Replacements in an antibody Fv against a Limnoraphis robusta NYN domain-containing protein

Target sequence: MKTNRRVLILADSDNTFLSAQSFNRKVDWLQIRDYLADSNEGRELIEMVIYVGLPPARERFIEQRKTKEKFIYWAKSNGFLVVPKEGKAKGEDFETNIDIVMAMDAIELALEVRPDIVVLVTGDSDFAYLAEKLRRRGIRVECFG

Starting Fv, numbered sequentially along each chain: VH: DVQLQESGPSLVKPSQTLSLTCSVTGDSSNYPYWSWIRKFPGNRLEYMGYVDYSDFTYYNPSLKSRISITRDTSKNQYYLDLNSVTTEDTATYYCANGSLSYWGQGTLVTVSA VL: DIVLTQSPATLSVTPGNSVSLSCRASQSIFPFLHWYQQKSHESPRLLIKFASRLVSGIPSRFSGSGSGTDFTLSINSVETEDFGMYFCQQSFVTPYTFGGGTKLEIK

Folding the sequences together gives this model.
């Protein structure tokens, strides 16, 4: 029996097997969206949300930040929701708490939007508890990454 | 649901600019970017690059200093310019949608003195 | 760039027999591998997307499988219209790359 399953996709662009190449658009995010929410597989996309860590606005990060800002503009222009998270300088690098933001958003959006499937696009396996919480609400959880 | 057709000269002299047009008809609203691909004698295919509806471009690094891809939204047309061509640029040129699921018929361009 | 190696380069088959065509990637790309057919004087035609998903309008005698780096296009009971070139193509990263092709010809 054919049924369209409603799919919500949350992607951590910084912590996927794709992350090294994602911000110069070498990774085809449109292909990933089409794969994960393929209508020929009985899926209907609700939203795909991409989480992006921005380095601080400092001179040593200026080129990396410009690359990510171009990616954010492109992604918004192509129908993705984008959640940029400003990073905190840490030595010669920076850090963000994308996984925390993504986990909170997953729970909030699942309650608000009521998807059939939540797809987590991440290389991080630490989302097991989030997946348990969603499954208890009758939501199928898939991981890609 | 979409048709693509390449047009332009079939013969170009070395050092000149190869210029091609891709005309898109039909329902193009679900296709956010458009690609150019070429096929050399001997069946080797090379992805050249794309332009999307926000005018972002990607160019294959092997061509970056010579290639330009642009669009005219009002005409639903996409343009390839390849500068400083040599006989090694002789190929059949195709336009396609971004996922390469719909292709034009192809146009053979010969680069010869 | 990701290298796609297709084998064999040429495959001779009698109509009615089944064949398998191989594509191997230089790194893991599953599922972002696609298969095309190109007949003489025609443009490429997409057969299989995402390793195994048959494109609408393509005969069911075509199927695809694969994992990681190793991908296979199978044609069950080859028909005379199936002869021509077959290419694999990856969309995992740019630049997209194509295999060198397999020529399917009548034995």
């Amino acid at each position: 029996m054919k049924t369209n399953r409603r799919v919500l996709i949350l992607a951590d662009s910084d912590n996927t097997f794709l992350s090294a190449q994602s911000f110069n658009r070498k990774v085809d995010w449109l292909q990933i969206r089409d794969y994960l929410a393929d209508s020929n597989e009985g899926r209907e996309l609700i939203e795909m949300v991409i989480y992006v860590g921005l380095p601080p606005a400092r001179e040593r990060f200026i080129e990396q930040r410009k690359t990510k800002e171009k990616f954010i503009y492109w992604a918004k222009s192509n129908g993705f929701l984008v959640v940029p998270k400003e990073g905190k300088a840490k030595g010669e690098d920076f850090e963000t708490n994308i996984d925390i933001v993504m986990a909170m958003d997953a729970i909030e959006l699942a309650l608000e939007v009521r998807p059939d499937i939540v797809v987590l696009v991440t290389g991080d396996s630490d989302f097991a508890y989030l997946a348990e919480k969603l499954r208890r609400r009758g939501i199928r959880v898939e991981c890609f990454g | 649901d979409v048709q693509l057709q390449e047009s332009g000269p079939s013969l170009v002299k070395p050092s000149q600019t190869l210029s091609l047009t891709c005309s898109v008809t039909g329902d193009s609203s679900n296709y956010p970017y458009w690609s150019w691909i070429r096929k050399f004698p001997g069946n080797r295919l090379e992805y050249m690059g794309y332009v999307d509806y926000s005018d972002f471009t990607y160019y294959n690094p092997s061509l970056k200093s010579r290639i330009s891809i642009t669009r005219d939204t009002s005409k639903n047309q996409y343009y390839l310019d390849l500068n400083s061509v040599t006989t090694e640029d002789t190929a059949t040129y195709y336009c396609a949608n971004g996922s390469l699921s719909y292709w034009g018929q192809g146009t053979l361009v010969t680069v010869s003195a | 760039d990701i290298v796609l190696t297709q084998s064999p380069a040429t495959l001779s088959v009698t109509p009615g027999n089944s064949v398998s065509l191989s594509c191997r990637a230089s790194q893991s790309i599953f599922p972002f591998l696609h298969w095309y057919q190109q007949k003489s004087h025609e443009s490429p035609r997409l057969l299989i997307k995402f390793a195994s998903r048959l494109v609408s309008g393509i005969p069911s005698r075509f199927s695809g499988s694969g994992s990681g780096t190793d991908f296979t296009l199978s044609i069950n009971s080859v028909e005379t219209e199936d002869f021509g070139m077959y290419f694999c193509q990856q969309s995992f990263v740019t630049p997209y790359t194509f295999g060198g092709g397999t020529k399917l010809e009548i034995k």

All structures and binding changes here were computed predictions, not observations.

Step 1. Light p.Lys49Pro + light p.Phe92Val replaced a framework lysine salt-bridged to target Asp38 and a CDR-L3 ring resting on target Phe17. So altered, the binder was predicted to bind far less readily. No reliable pose emerged. The lost charge, the smaller hydrophobic surface or proline's backbone constraint could each have been responsible.

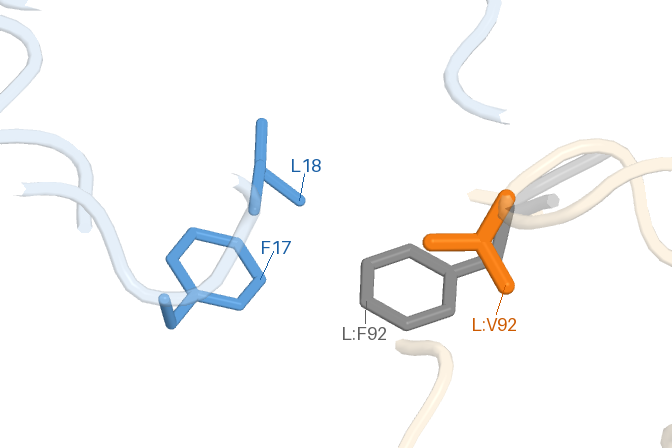
Light p.Phe92Val overlaid on the earlier pose near target Phe17 and Leu18, with the old side chain gray, the new one orange and target residues blue. In every panel, a dashed line is a polar contact in that particular model; the description keeps to bonds found in a majority of the models.

Step 2. Heavy p.Pro32Asp + light p.Phe50Leu changed a CDR-H1 proline that grazed target Leu30 and Asn78, and a CDR-L2 ring lying against target Gln31, Asp34 and Tyr35. The variant was predicted to lose much of its affinity. It could not be placed with confidence, and neither replacement could be blamed individually.

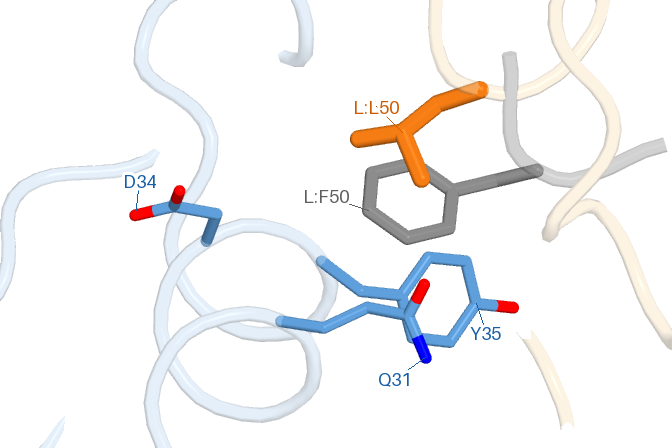
Light p.Phe50Leu with target Gln31, Asp34 and Tyr35.

Step 3. Light p.Phe32Leu + light p.Ser91Asn altered a CDR-L1 ring packed against target Gln31, Ile32 and Phe144, and a CDR-L3 serine hydrogen-bonded to Gln31. With both introduced, modelled binding stayed about the same, and the start remained the running best. Light Leu32 met target Tyr35, while Asn91 kept the Gln31 bond. Light Phe30 reached target Phe144 and Gly145, and light Phe92 formed a backbone hydrogen bond with target Asp28. These gains may have offset the lost packing.

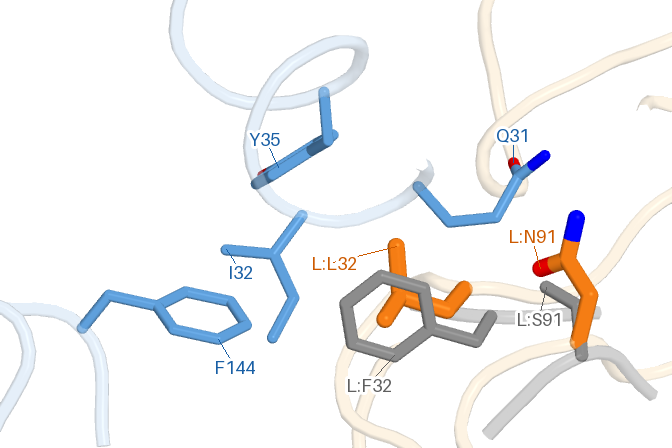
Light p.Phe32Leu + light p.Ser91Asn with target Gln31, Ile32, Tyr35 and Phe144.

Step 4. Light p.Arg53Gly + light p.Tyr96Val involved CDR-L2 and CDR-L3. The arginine had paired with target Asp38, hydrogen-bonded to the Tyr35 backbone and leaned on Tyr35 and Glu41; the tyrosine had hydrogen-bonded to target Asp28. The pair was expected to weaken binding sharply. The pose became uncertain, plausibly because neither new side chain could serve an acidic partner.

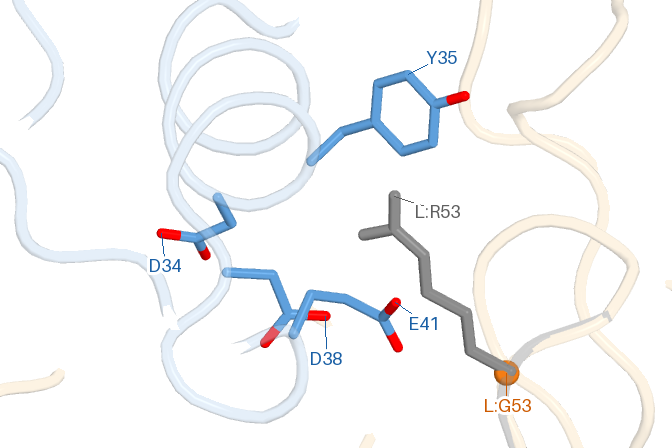
Light p.Arg53Gly overlaid on the earlier pose near target Asp34, Tyr35, Asp38 and Glu41.

Step 5. Light p.Phe32Leu + light p.Phe50Asp removed the ring touching target Gln31, Ile32 and Phe144 and the ring touching Gln31, Asp34 and Tyr35. The binder was now predicted to bind more readily and became the running best. In a shifted pose, both new residues contacted target Tyr35, heavy Tyr33 hydrogen-bonded to target Gln31, and light Phe30 settled against target Phe17 and Phe144. Light Asp50 lay near the like charges of target Asp34 and Asp38, so the repacking may have outweighed some repulsion.

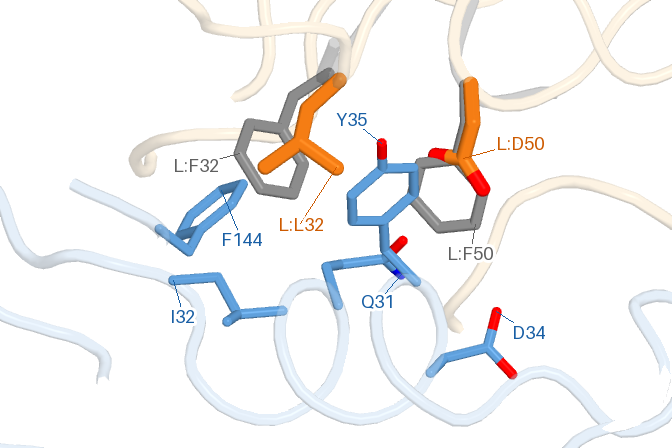
Light p.Phe32Leu + light p.Phe50Asp with target Gln31, Ile32, Asp34, Tyr35 and Phe144.

Step 6. Heavy p.Tyr33Ser + light p.Phe92Val shortened two aromatics. The CDR-H1 tyrosine had covered target Leu30 and bonded to Gln31; the phenylalanine had touched target Phe17 and Val27, its backbone bonded to Asp28. The variant's computed affinity fell far below that of the running best. No dependable pose remained, possibly because the smaller side chains left hydrophobic surface uncovered.

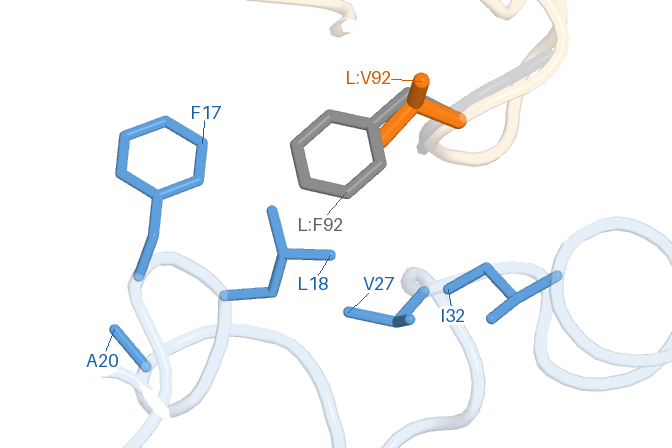
Light p.Phe92Val with target Phe17, Leu18, Ala20, Val27 and Ile32.

Step 7. Heavy p.Ser54Ala + light p.Ser91His replaced a CDR-H2 serine that brushed target Ser77 and a serine now merely resting on target Gln31. When both were introduced, predicted binding weakened, and they were dropped. Heavy Ala54 still only brushed Ser77, light His91 hydrogen-bonded to Gln31, and heavy Tyr53 gained contact with target Ser77 and the Asn78 backbone. These contacts did not explain the decline.

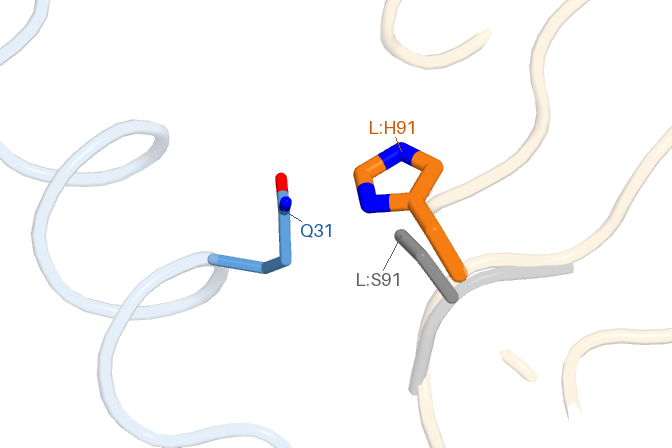
Light p.Ser91His with target Gln31.

Step 8. Light p.Arg53Tyr changed only the arginine, which engaged target Tyr35 and by now formed salt bridges with both Asp38 and Glu41. This was expected to weaken binding greatly. The complex had no trustworthy pose. Tyrosine offered bulk and a hydroxyl but no charge, suggesting that this acidic patch favored a cation.

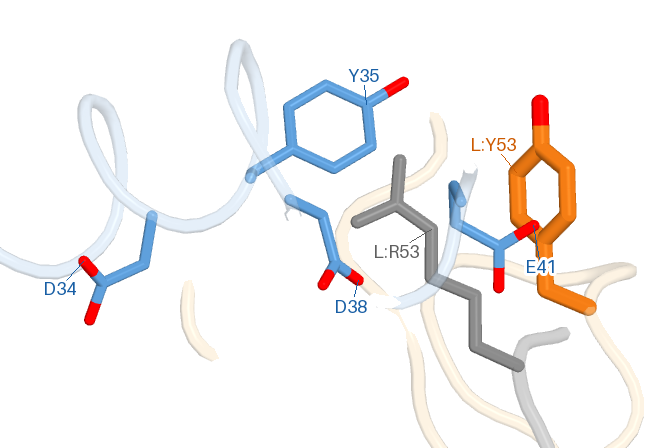
Light p.Arg53Tyr with target Asp34, Tyr35, Asp38 and Glu41.

Step 9. Light p.Phe92Arg replaced the ring lying on target Phe17 and Val27, beside the backbone bond to Asp28. Carrying it, the binder was predicted to bind much less readily. No convincing placement was found. Arginine could in principle have kept the backbone bond, so a charged, flexible side chain probably suited this hydrophobic spot poorly.

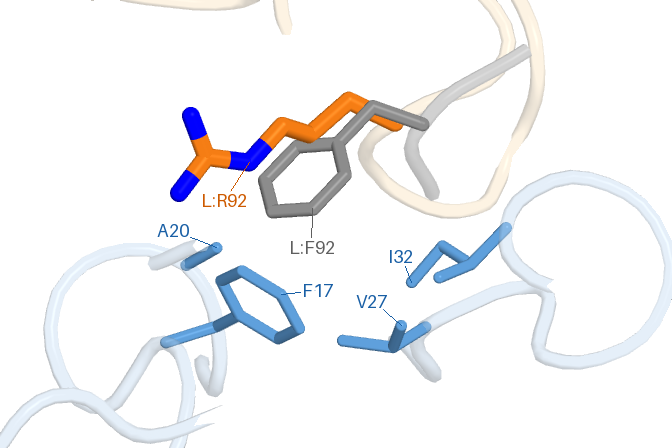
Light p.Phe92Arg overlaid on the earlier pose near target Phe17, Ala20, Val27 and Ile32.

Step 10. Heavy p.Phe56Asn + light p.Arg53Ser exchanged a CDR-H2 ring set against target Tyr73 and Trp74, and the arginine engaging target Tyr35, Asp38 and Glu41. The variant was predicted to suffer a large loss of affinity. Its pose was unresolved. Losing the arginine might have sufficed, as in step 8, leaving the cost of heavy Asn56 unknown.

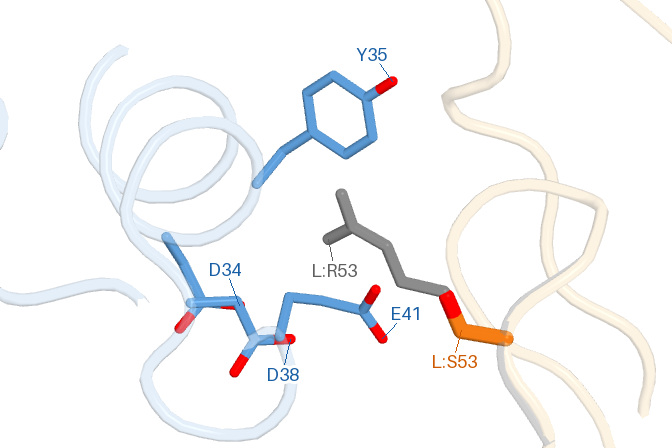
Light p.Arg53Ser overlaid on the earlier pose near target Asp34, Tyr35, Asp38 and Glu41.

Step 11. Light p.Phe30Lys changed the CDR-L1 ring nestled against target Phe17, Phe144 and Gly145. Once it was introduced, modelled binding weakened severely. No reliable pose survived. Lysine likely could not reproduce the packing among aromatic rings, and burying its charge would have been costly.

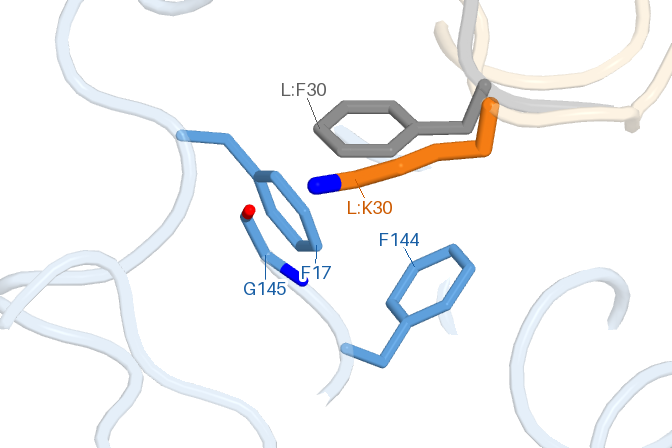
Light p.Phe30Lys overlaid on the earlier pose near target Phe17, Phe144 and Gly145.

Step 12. Heavy p.Tyr50Thr + light p.Ser91Asp altered a CDR-H2 tyrosine that skimmed target Trp74 and the serine against target Gln31. Together they were expected to weaken binding drastically. The binder could not be positioned confidently. An acid in a partly enclosed site, or lost support for neighboring loops, might have mattered, but the modest original contacts did not settle it.

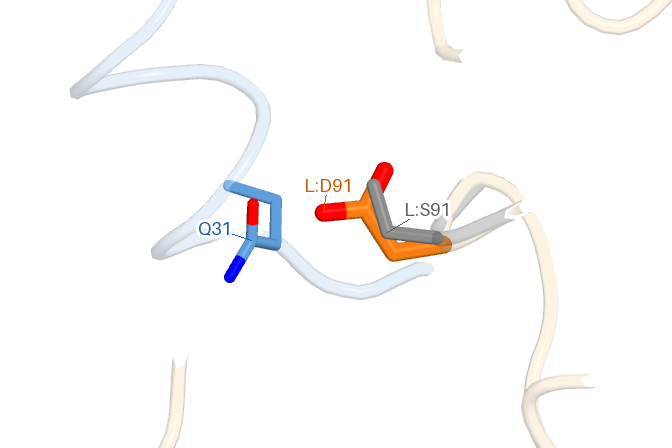
Light p.Ser91Asp overlaid on the earlier pose near target Gln31.

Step 13. Heavy p.Ser54Asn + heavy p.Ser99Gly replaced serines in CDR-H2 and CDR-H3 that scarcely reached target Ser77 and Gln31, respectively. The binder was then predicted to bind more readily, and both were carried into the running best. Heavy Asn54 hydrogen-bonded to the Ser77 backbone, while Gly99 stayed marginal. Light Gln27 and Ser91 gained hydrogen bonds to target Arg25 and Gln31, respectively. The amide's longer reach may have helped, although neither replacement was tested alone.

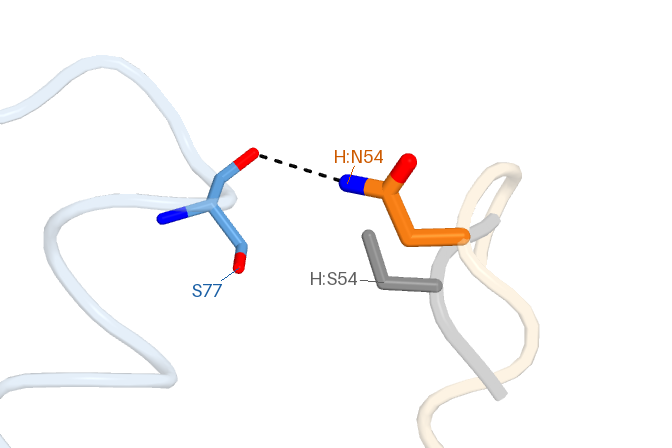
Heavy p.Ser54Asn with target Ser77.

Step 14. Heavy p.Phe56Glu + light p.Leu32Tyr changed the ring lying on target Tyr73, Trp74 and Ser77, and the leucine against target Tyr35. The variant was predicted to lose affinity and was set aside. It adopted a different pose, with heavy Glu56 just reaching target Thr67 and light Tyr32 against target Arg25. Either a charge facing the aromatic patch or added bulk at light 32 could have displaced it.

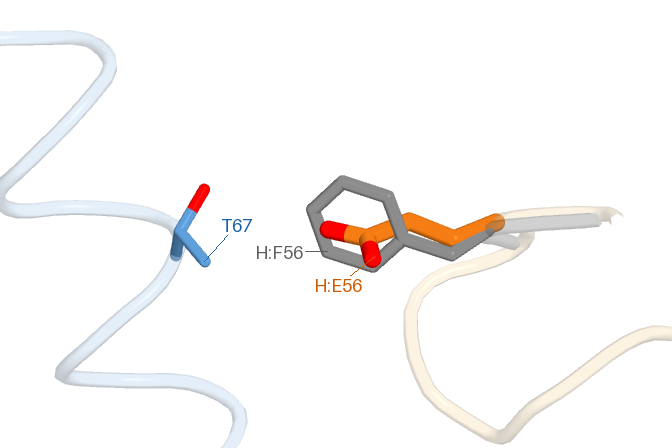
Heavy p.Phe56Glu with target Thr67, the old binder overlaid on the new pose.

Step 15. Light p.Asp50Phe returned the starting residue in place of an aspartate that touched target Tyr35 and sat close to Asp38. With this introduced, computed binding improved, giving a new running best. The ring packed against target Asp34 and Tyr35, probably adding surface contact while relieving repulsion. In hindsight, the aspartate had likely been tolerated rather than helpful in step 5.

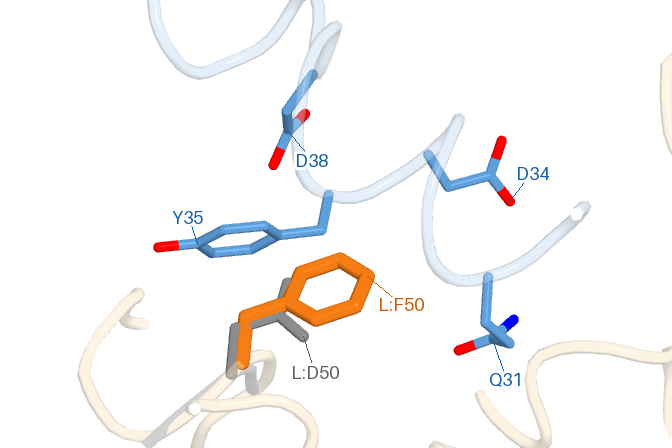
Light p.Asp50Phe with target Gln31, Asp34, Tyr35 and Asp38.

The step 15 design was the best overall, with a confidently modelled interface and far better predicted binding than the start. It retained light p.Phe32Leu + heavy p.Ser54Asn + heavy p.Ser99Gly.

Final sequence: VH: DVQLQESGPSLVKPSQTLSLTCSVTGDSSNYPYWSWIRKFPGNRLEYMGYVDYNDFTYYNPSLKSRISITRDTSKNQYYLDLNSVTTEDTATYYCANGGLSYWGQGTLVTVSA VL: DIVLTQSPATLSVTPGNSVSLSCRASQSIFPLLHWYQQKSHESPRLLIKFASRLVSGIPSRFSGSGSGTDFTLSINSVETEDFGMYFCQQSFVTPYTFGGGTKLEIK

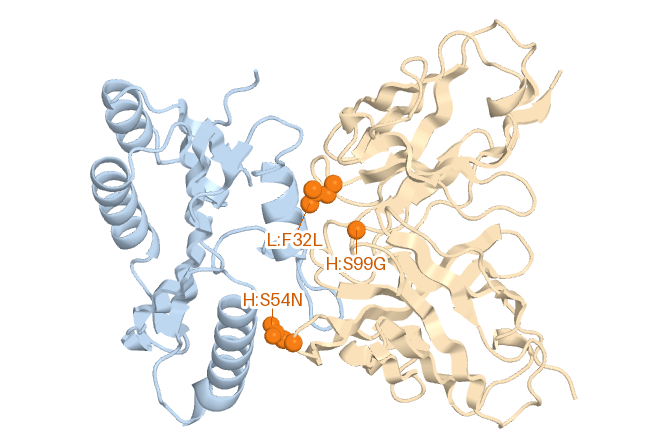
The final complex, target pale blue and binder pale orange, with side chains differing from the start as orange spheres.

For this target, the predictions favored an interface carried mainly by the light chain. Single replacements gave the clearest evidence: arginine at light 53 for target Asp38 and Glu41, phenylalanine at light 30 and 92 for the hydrophobic surface around target Phe17, and phenylalanine over aspartate at light 50 beside target Asp34 and Tyr35.

Other preferences rested on paired replacements and were less certain. In the light chain, these were Leu32 against target Tyr35, Lys49 opposite Asp38, Tyr96 bonding to Asp28, and a small, neutral polar residue at 91 for Gln31. In the heavy chain, they were Tyr33 over target Leu30, Phe56 over Tyr73 and Trp74, and Asn54 at the Ser77 backbone, accompanied by Gly99.

The predictions argued against putting charges on the aromatic patches, removing the cations facing the acidic patch, or placing an acid beside it.